# Fitting an antibody to a mixed polar and oily surface

How does an antibody grip a surface where aromatic and aliphatic side chains lie among acids and lysines? Covering the oily groups can pay, but any charge buried with them needs a partner. That was the problem posed by our target, a bacterial polymerase nucleotidyl transferase domain-containing protein.

Target sequence: MLTSGEILTFLRNNKLTLKNKYFVTEIGLFGSFARDEQNENSDIDFLVIFEPDTPDLYSVEKELKEYLKNHFNREVDISAKKWINPVFKPLILKEAVYA

Starting antibody Fv: VH: EVKLVESGGGLVQPGGSRKLSCAASGFTFSSYDMAWVRQAPGKGPEWVAFIFDRGSRKYYADTVTGRFTISRENAKNTLYLEMSSLRSEDTAMYYCARDLDPYRNDTIFGYWGQGTSVTVSS VL: DVVMTQTPLSLPVSLGDQASISCRSSQSLLYENGNTYLHWYLQKPGQSPKLLIYKVSNRASGVPDRFSGSGSGTDFTLKISRVEAEDLGVYFCSQATQAPITFGGGTKLEIK

Computed backbone of the complex, before any changes:
């Protein structure tokens, strides 16, 4: 079963691709994988900080989503940190684990 | 048309229990975060509980933590509030509320039901 | 918790008057993305609350343009340029910039 450690190792090994192709400055996990509560069907919840003034951010997010989905072979969600719902932000940040 | 209909209220004695339901229609229920908000007579609203669209996360006001449980059945388009150890200060109209838009990253109570009254009295 | 304080508690008006309602928060409602999650609701007699204004100044669908919201930081104002009978009721401000979501105690708009 896929683990948070395996996901974080991939992210760390591919930081240049994430930065150069997808404008990612920081990336981490939250949700079930961050809590070690995942199962075989769990979505992977990524918390992402993009470079300031990233052009066409929603297209960049879509491409990043497909890149990660194709690698891990399961559904993924991308959440840009500054756009997290303020009501849920403390919970997400408390559990987040960064690459 | 967005429609939210609460039920399950009534008169209950202190220490008692109640389960409220909210039937949702007119929108894709599973795409929206939902909340319970209550209003005591002559007072402003008080947020009670919040639940994510997939039911994975739940938040409670300090005044109800440990006594109330929010849940949802997306297949039945229904939101629930299980209340236990009820106190006189829980007496209020209880509203089911939906966020304004499905993919917003904020909470704006765009739609409210008509409410169901819970009276806790000996 | 962010405390929301409304003034006045009661606002008697004649139809056609201008009305102004104040809402103050105990902390800034500006979020890191530049948004301010300050909302206004109207509760007409015998009804549930309805969204009126969201994020300080955006009117909800179907809300007449005689309603306007303004403010920043901790100080916010709802204005009604020409009060009509359907505007009577209790107005509540709310913040959703941080948990828990909190509401003001209300301002009752009523005929003098």

All structures and outcomes here came from prediction, and none was measured in a laboratory. Numbering runs sequentially along each chain. Antibody residues are marked heavy or light, and all others belong to the target.

## Variant 1

With heavy p.Asp33Phe + p.Tyr59Arg + p.Asp106Thr, the modelled interaction got weaker than in the starting design, our current lead. Heavy Tyr59, in CDR-H2, had rested against Phe88 and Leu91, an oily patch that arginine may suit poorly. No reliable pose emerged to check that idea.

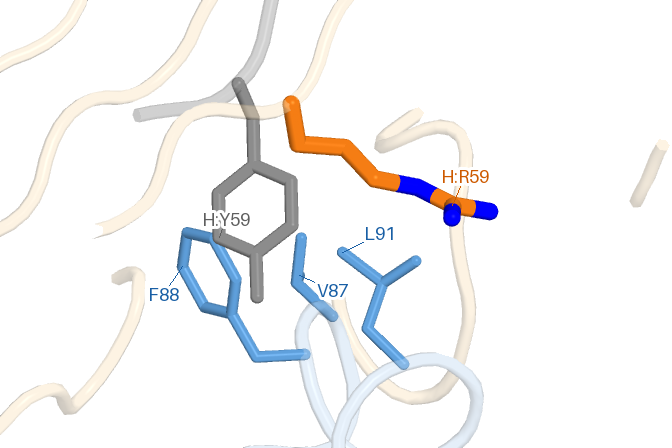
Heavy p.Tyr59Arg beside Val87, Phe88 and Leu91, with the old side chain gray, the new one orange and target residues blue. Each close-up shows one of several predicted models, with close polar atoms joined by dashes; the discussion ignores those that don't recur across predictions.

## Variant 2

Heavy p.Arg57Lys + p.Asn105Trp + light p.Ala96Val came out behind in the prediction. Heavy Arg57 had paired with Glu95 while lying near Arg35, a like charge. Lysine kept that charge, and the other edits added bulk near Pro86, but the binder's placement became uncertain.

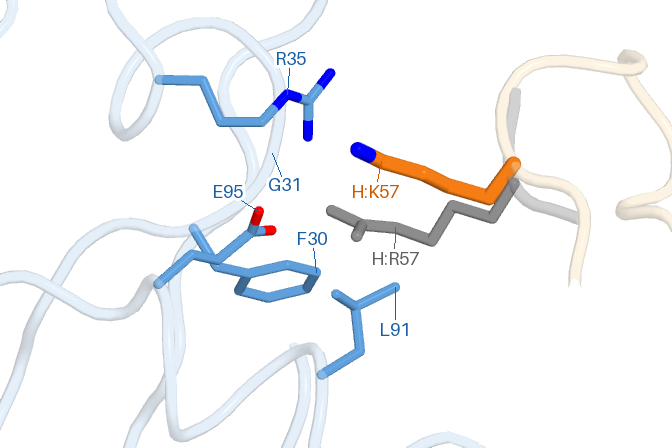
Heavy p.Arg57Lys overlaid on the earlier pose, near Arg35 and Glu95.

## Variant 3

Heavy p.Arg54Ala + p.Tyr59Phe + light p.Ala96Asn was expected to be a weaker binder. Alanine could not retain heavy Arg54's salt bridge to Asp77, although without a dependable structure the cause stayed open.

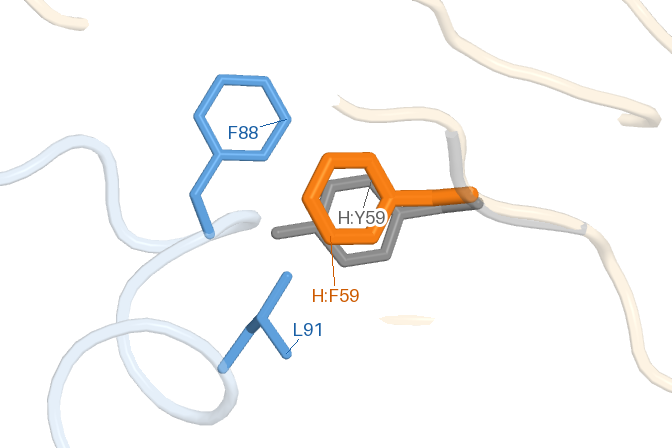
Heavy p.Tyr59Phe overlaid on the earlier pose, beside Phe88 and Leu91.

## Variant 4

Heavy p.Ser56Ala + p.Asn105Ala + light p.Glu32Ser weakened the modelled interaction. Both heavy positions had contributed little contact, whereas light Glu32, in CDR-L1, had paired with Lys89. Removing that charge may have mattered, but the new pose was unresolved.

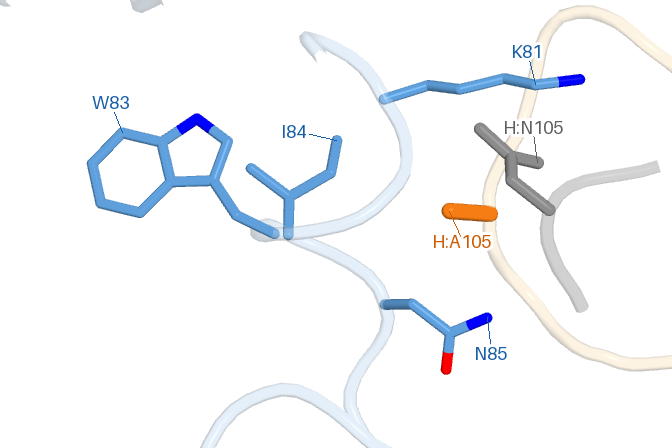
Heavy p.Asn105Ala near Trp83, Ile84 and Asn85.

## Variant 5

Heavy p.Arg54Trp + p.Thr107Asn + light p.Ala99Ile fell behind in the prediction. The edits removed the charge facing Asp77, altered a hydrogen-bond partner of Asn85 and enlarged a side chain against Val87. No trustworthy pose showed what replaced those contacts.

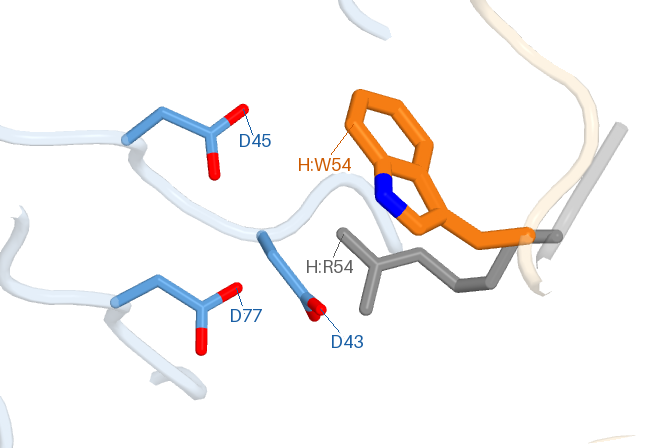
Heavy p.Arg54Trp overlaid on the earlier pose, near Asp43, Asp45 and Asp77.

## Variant 6

Heavy p.Arg54Asn + p.Tyr59Leu + light p.Tyr31Phe gave an expected weaker binder. Light Tyr31 had hydrogen-bonded to the Ile84 backbone, which phenylalanine's ring cannot do, and the charge facing Asp77 also went. With the pose uncertain, the starting design remained the current lead.

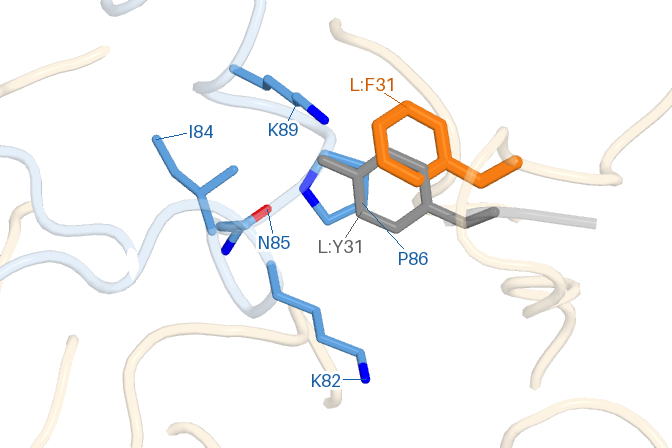
Light p.Tyr31Phe beside Ile84, Pro86 and Lys89.

## Variant 7

With heavy p.Ser56Ala + p.Arg57Ile + p.Arg104Asn, the modelled interaction got far stronger, making this the current lead. Heavy Ile57 gave up the Glu95 salt bridge, escaped Arg35 and settled against Phe30 and Leu47. Heavy Asn104 met Trp83, where arginine had found no steady partner, while heavy Ala56 made no lasting contact.

The pose shifted too, pairing heavy Asp33 with Lys81. Trading a conflicted charge for hydrophobic contact plausibly helped, though no edit was isolated.

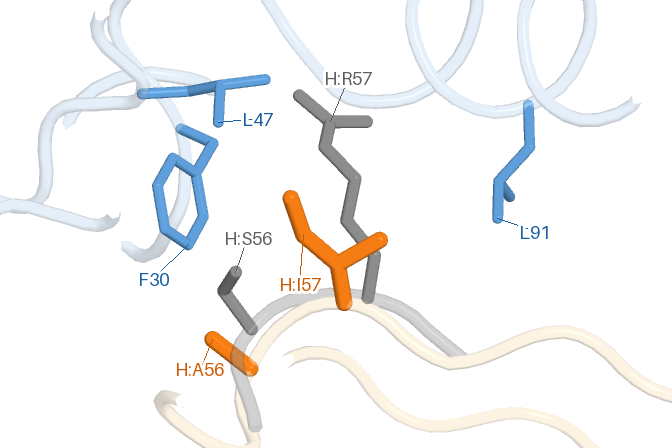
Heavy p.Arg57Ile + p.Ser56Ala near Phe30, Leu47 and Leu91, with the old binder overlaid on the new pose.

## Variant 8

Heavy p.Asp33Tyr + p.Asn104Leu + p.Thr107Pro came out far behind in the prediction, and no reliable pose remained. Tyrosine removed the acid facing Lys81, while proline removed the CDR-H3 hydroxyl at Asn85 and may have strained the loop.

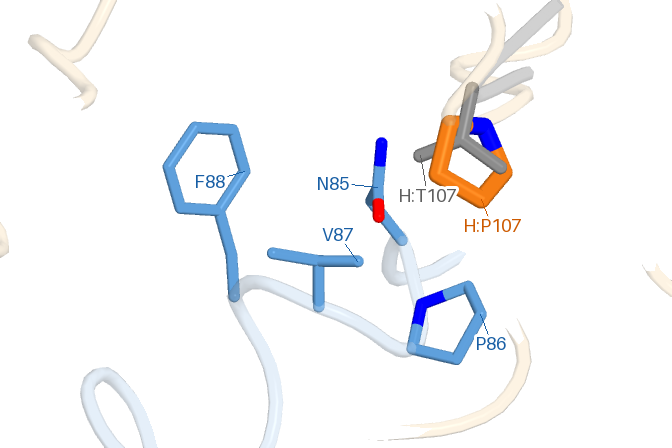
Heavy p.Thr107Pro beside Asn85, Val87 and Phe88.

## Variant 9

Heavy p.Arg54Ser left the modelled interaction about the same and was not kept. Arginine had formed salt bridges with Glu61 and Asp77, whereas serine only grazed Ser79. Heavy Tyr103 gained a hydrogen bond to Glu61, perhaps compensating. Those salt bridges appeared dispensable in this pose.

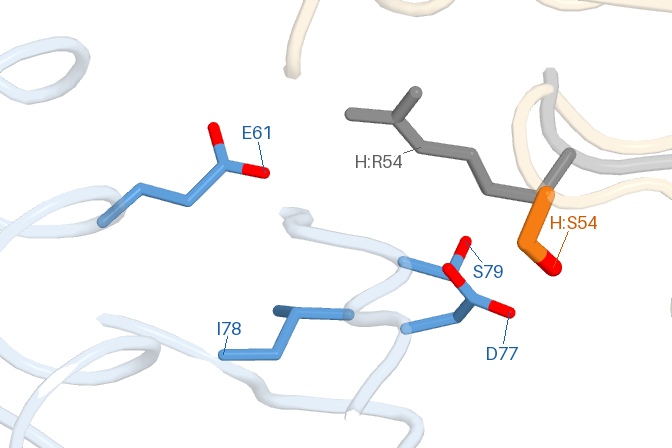
Heavy p.Arg54Ser near Glu61, Asp77 and Ser79.

## Variant 10

Light p.Gln98Lys came out roughly level in the prediction, so the current lead stood. Both side chains merely brushed Val87, suggesting that this CDR-L3 position was too peripheral for the charge to matter.

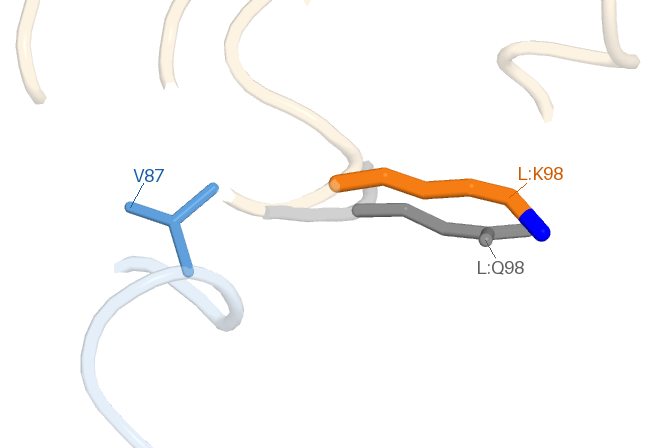
Light p.Gln98Lys near Val87.

## Variant 11

Heavy p.Tyr103Phe + p.Thr107Pro + light p.Tyr31Gln was expected to be a far weaker binder. Heavy Tyr103 had lain against Leu57 and Ala80, and light Tyr31 against Pro86. The new pose was indeterminate. Proline, shared with variant 8, was a suspect, but was never tried alone.

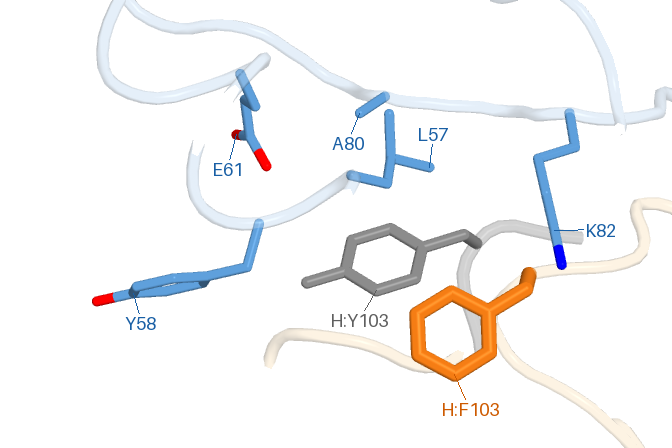
Heavy p.Tyr103Phe overlaid on the earlier pose, near Leu57, Glu61 and Ala80.

## Variant 12

Heavy p.Ile57Met + p.Asn104Arg + light p.Tyr37Val made the modelled interaction weaker. Methionine kept Phe30 but exchanged Leu47 for Ile92 and Glu95. Heavy Arg104 lost Trp83, and light Val37 lost both Trp83 and Pro86. The pose shifted, plausibly because its hold on that loop had loosened.

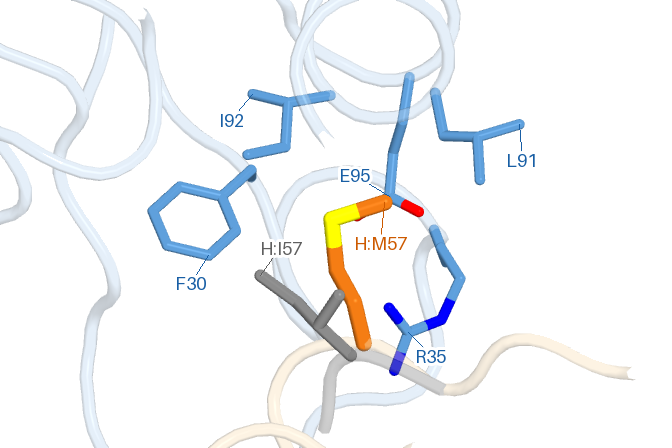
Heavy p.Ile57Met near Phe30, Ile92 and Glu95, with the old binder overlaid on the new pose.

## Variant 13

Heavy p.Asp106Asn + light p.Tyr31Phe + p.Thr97Asn finished about even in the prediction and was set aside. Heavy Asn106 still bonded to Asn85 through its backbone, light Phe31 still covered Pro86, and light Asn97 stayed marginal. These contacts apparently needed neither the acid nor the tyrosine hydroxyl.

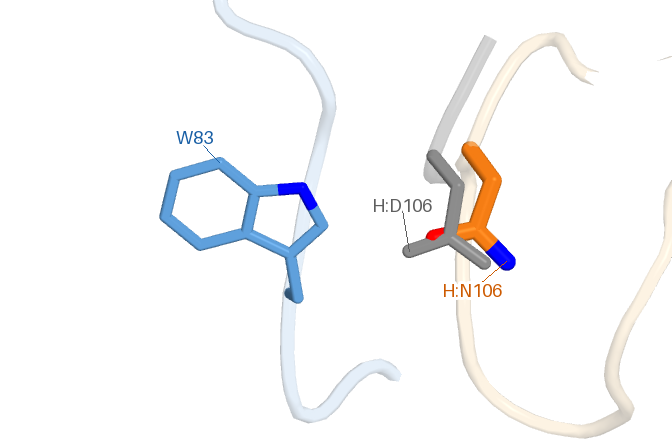
Heavy p.Asp106Asn beside Trp83.

## Variant 14

Light p.Ala96Ser was expected to be a stronger binder and became the current lead. Its own contacts did not explain this: a backbone hydrogen bond to Asn85 vanished, and serine only skimmed Val87. The benefit may have been indirect, since heavy Trp47 reached Phe88, heavy Phe52 reached Asn85 and heavy Tyr59 bonded to Glu95.

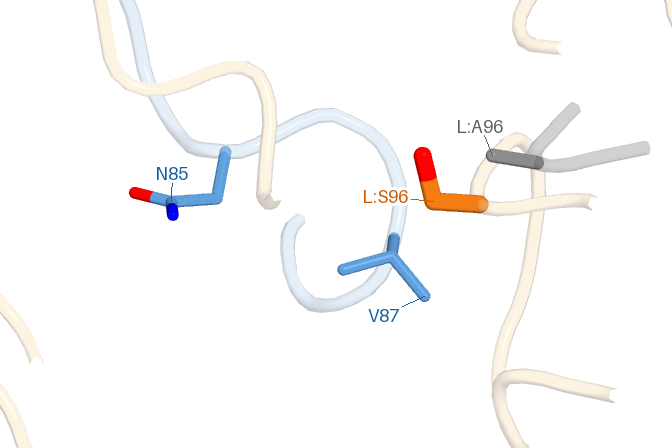
Light p.Ala96Ser near Asn85 and Val87.

## Variant 15

Heavy p.Arg54Ser + p.Asn105Ser + p.Thr107Val came out ahead in the prediction and took over as the current lead. Heavy Ser54 traded the Glu61 salt bridge for a hydrogen bond to Ser79. Heavy Ser105 left Lys81 and bonded to the Trp83 backbone and Asn85. Heavy Val107 lost its Asn85 bond but offered Val87 a wholly nonpolar neighbour.

Small side chains may have let the loops fit closer. Heavy p.Arg54Ser alone had been neutral in an earlier background, and credit could not be apportioned.

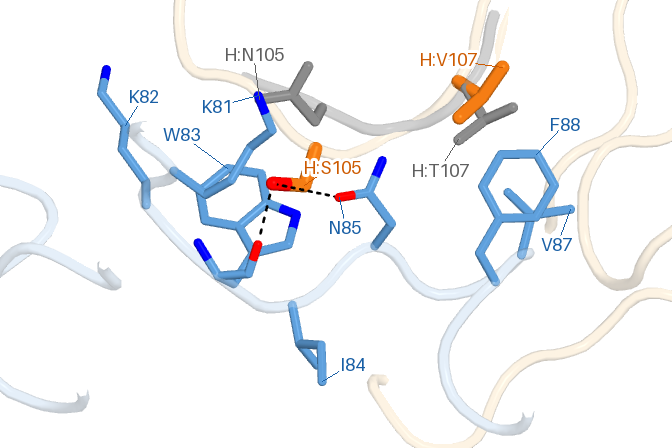
Heavy p.Asn105Ser + p.Thr107Val beside Trp83, Asn85 and Val87.

## Variant 16

With heavy p.Ser54Arg + light p.Asn33Asp + p.Ala99Ser, the modelled interaction got weaker. Arginine regained Glu61, and light Asp33 stayed at the fringe of Pro86. Light Ser99, however, lost alanine's backbone bond to Val87 and its contact with Phe88, suggesting that a hydroxyl suited this oily spot poorly.

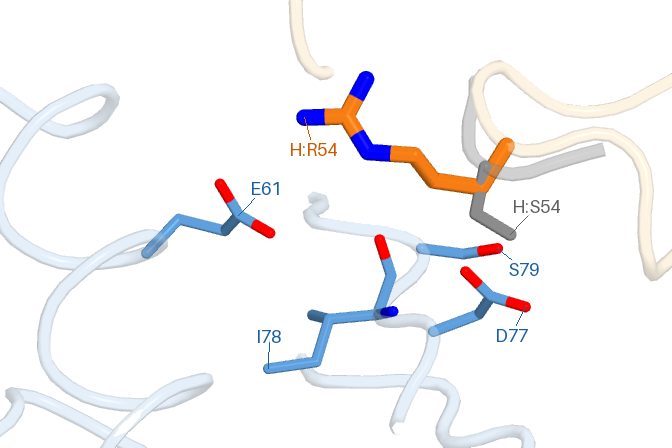
Heavy p.Ser54Arg near Glu61, Ile78 and Ser79.

## Variant 17

Heavy p.Asp33Asn + p.Phe50Tyr + light p.Ser96Asn landed behind in the prediction. Heavy Tyr50 kept Phe88 and light Asn96 bonded to Asn85, but the Lys81 salt bridge became a plain hydrogen bond at heavy Asn33. Poorer compensation of that lysine's charge was one possible cost.

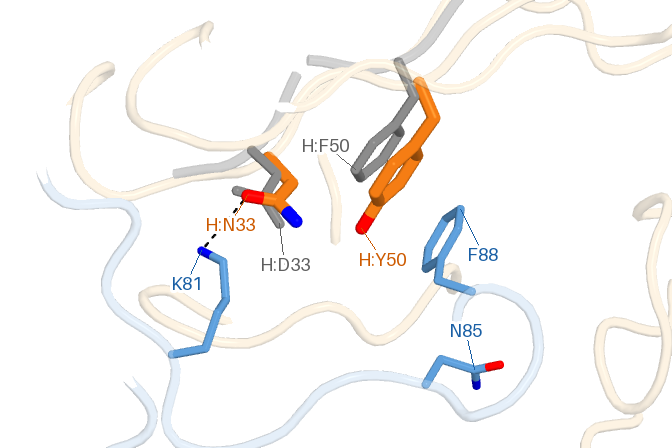
Heavy p.Asp33Asn + p.Phe50Tyr near Lys81 and Phe88.

## Variant 18

Heavy p.Ile57Val + p.Tyr103Arg + light p.Ser96His was expected to be a far weaker binder. The shorter valine lost Leu47, and histidine remained peripheral. Heavy Arg103 forfeited tyrosine's contacts with Leu57, Ala80 and Lys82 and its bond to Glu61, probably removing an anchor.

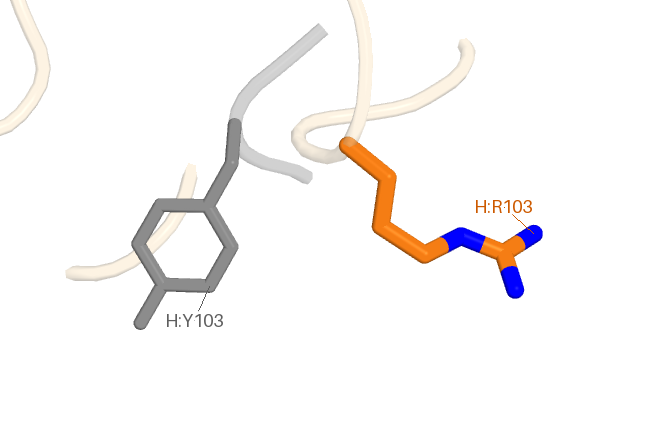
Heavy p.Tyr103Arg, with the old binder overlaid on the new pose and no target residue close enough to draw.

## What this target wants

The best design was variant 15, which carried the edits of variants 7 and 14 as well. It came out far ahead of the start in the prediction, with a confidently modelled interface.

Final sequence: VH: EVKLVESGGGLVQPGGSRKLSCAASGFTFSSYDMAWVRQAPGKGPEWVAFIFDSGAIKYYADTVTGRFTISRENAKNTLYLEMSSLRSEDTAMYYCARDLDPYNSDVIFGYWGQGTSVTVSS VL: DVVMTQTPLSLPVSLGDQASISCRSSQSLLYENGNTYLHWYLQKPGQSPKLLIYKVSNRASGVPDRFSGSGSGTDFTLKISRVEAEDLGVYFCSQSTQAPITFGGGTKLEIK

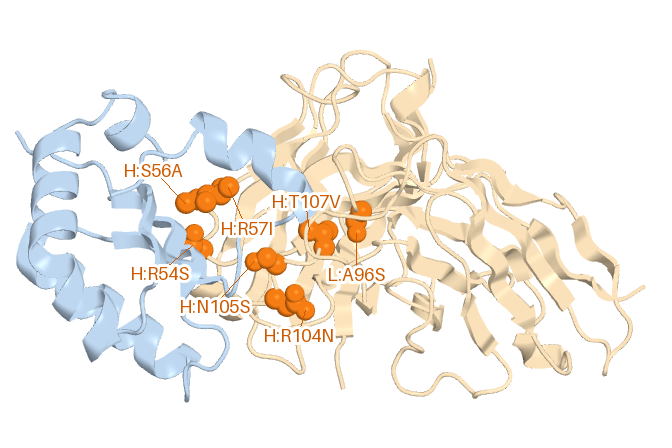
The final complex, target pale blue and binder pale orange, with changed side chains as orange spheres.

The predictions favored hydrophobic cover: heavy Ile57 on Phe30 and Leu47, heavy Trp47, Phe50 and Tyr59 around Phe88, and light-chain aromatic rings on Pro86. Heavy Phe52 spanned Leu47, Lys81 and Ile92, while heavy Tyr103 combined packing with a bond to Glu61. Acids at heavy Asp33, heavy Asp53 and light Glu32 answered Lys81 and Lys89.

Close to the target, they favored compact residues: serine at heavy 54, heavy 105 and light 96, and nonpolar heavy Val107 and light Ala99 by Val87. Though inferred from combined edits, the choices to avoid were a positive charge at heavy 57, proline at heavy 107, and losing the acid at heavy 33 or the ring at heavy 103.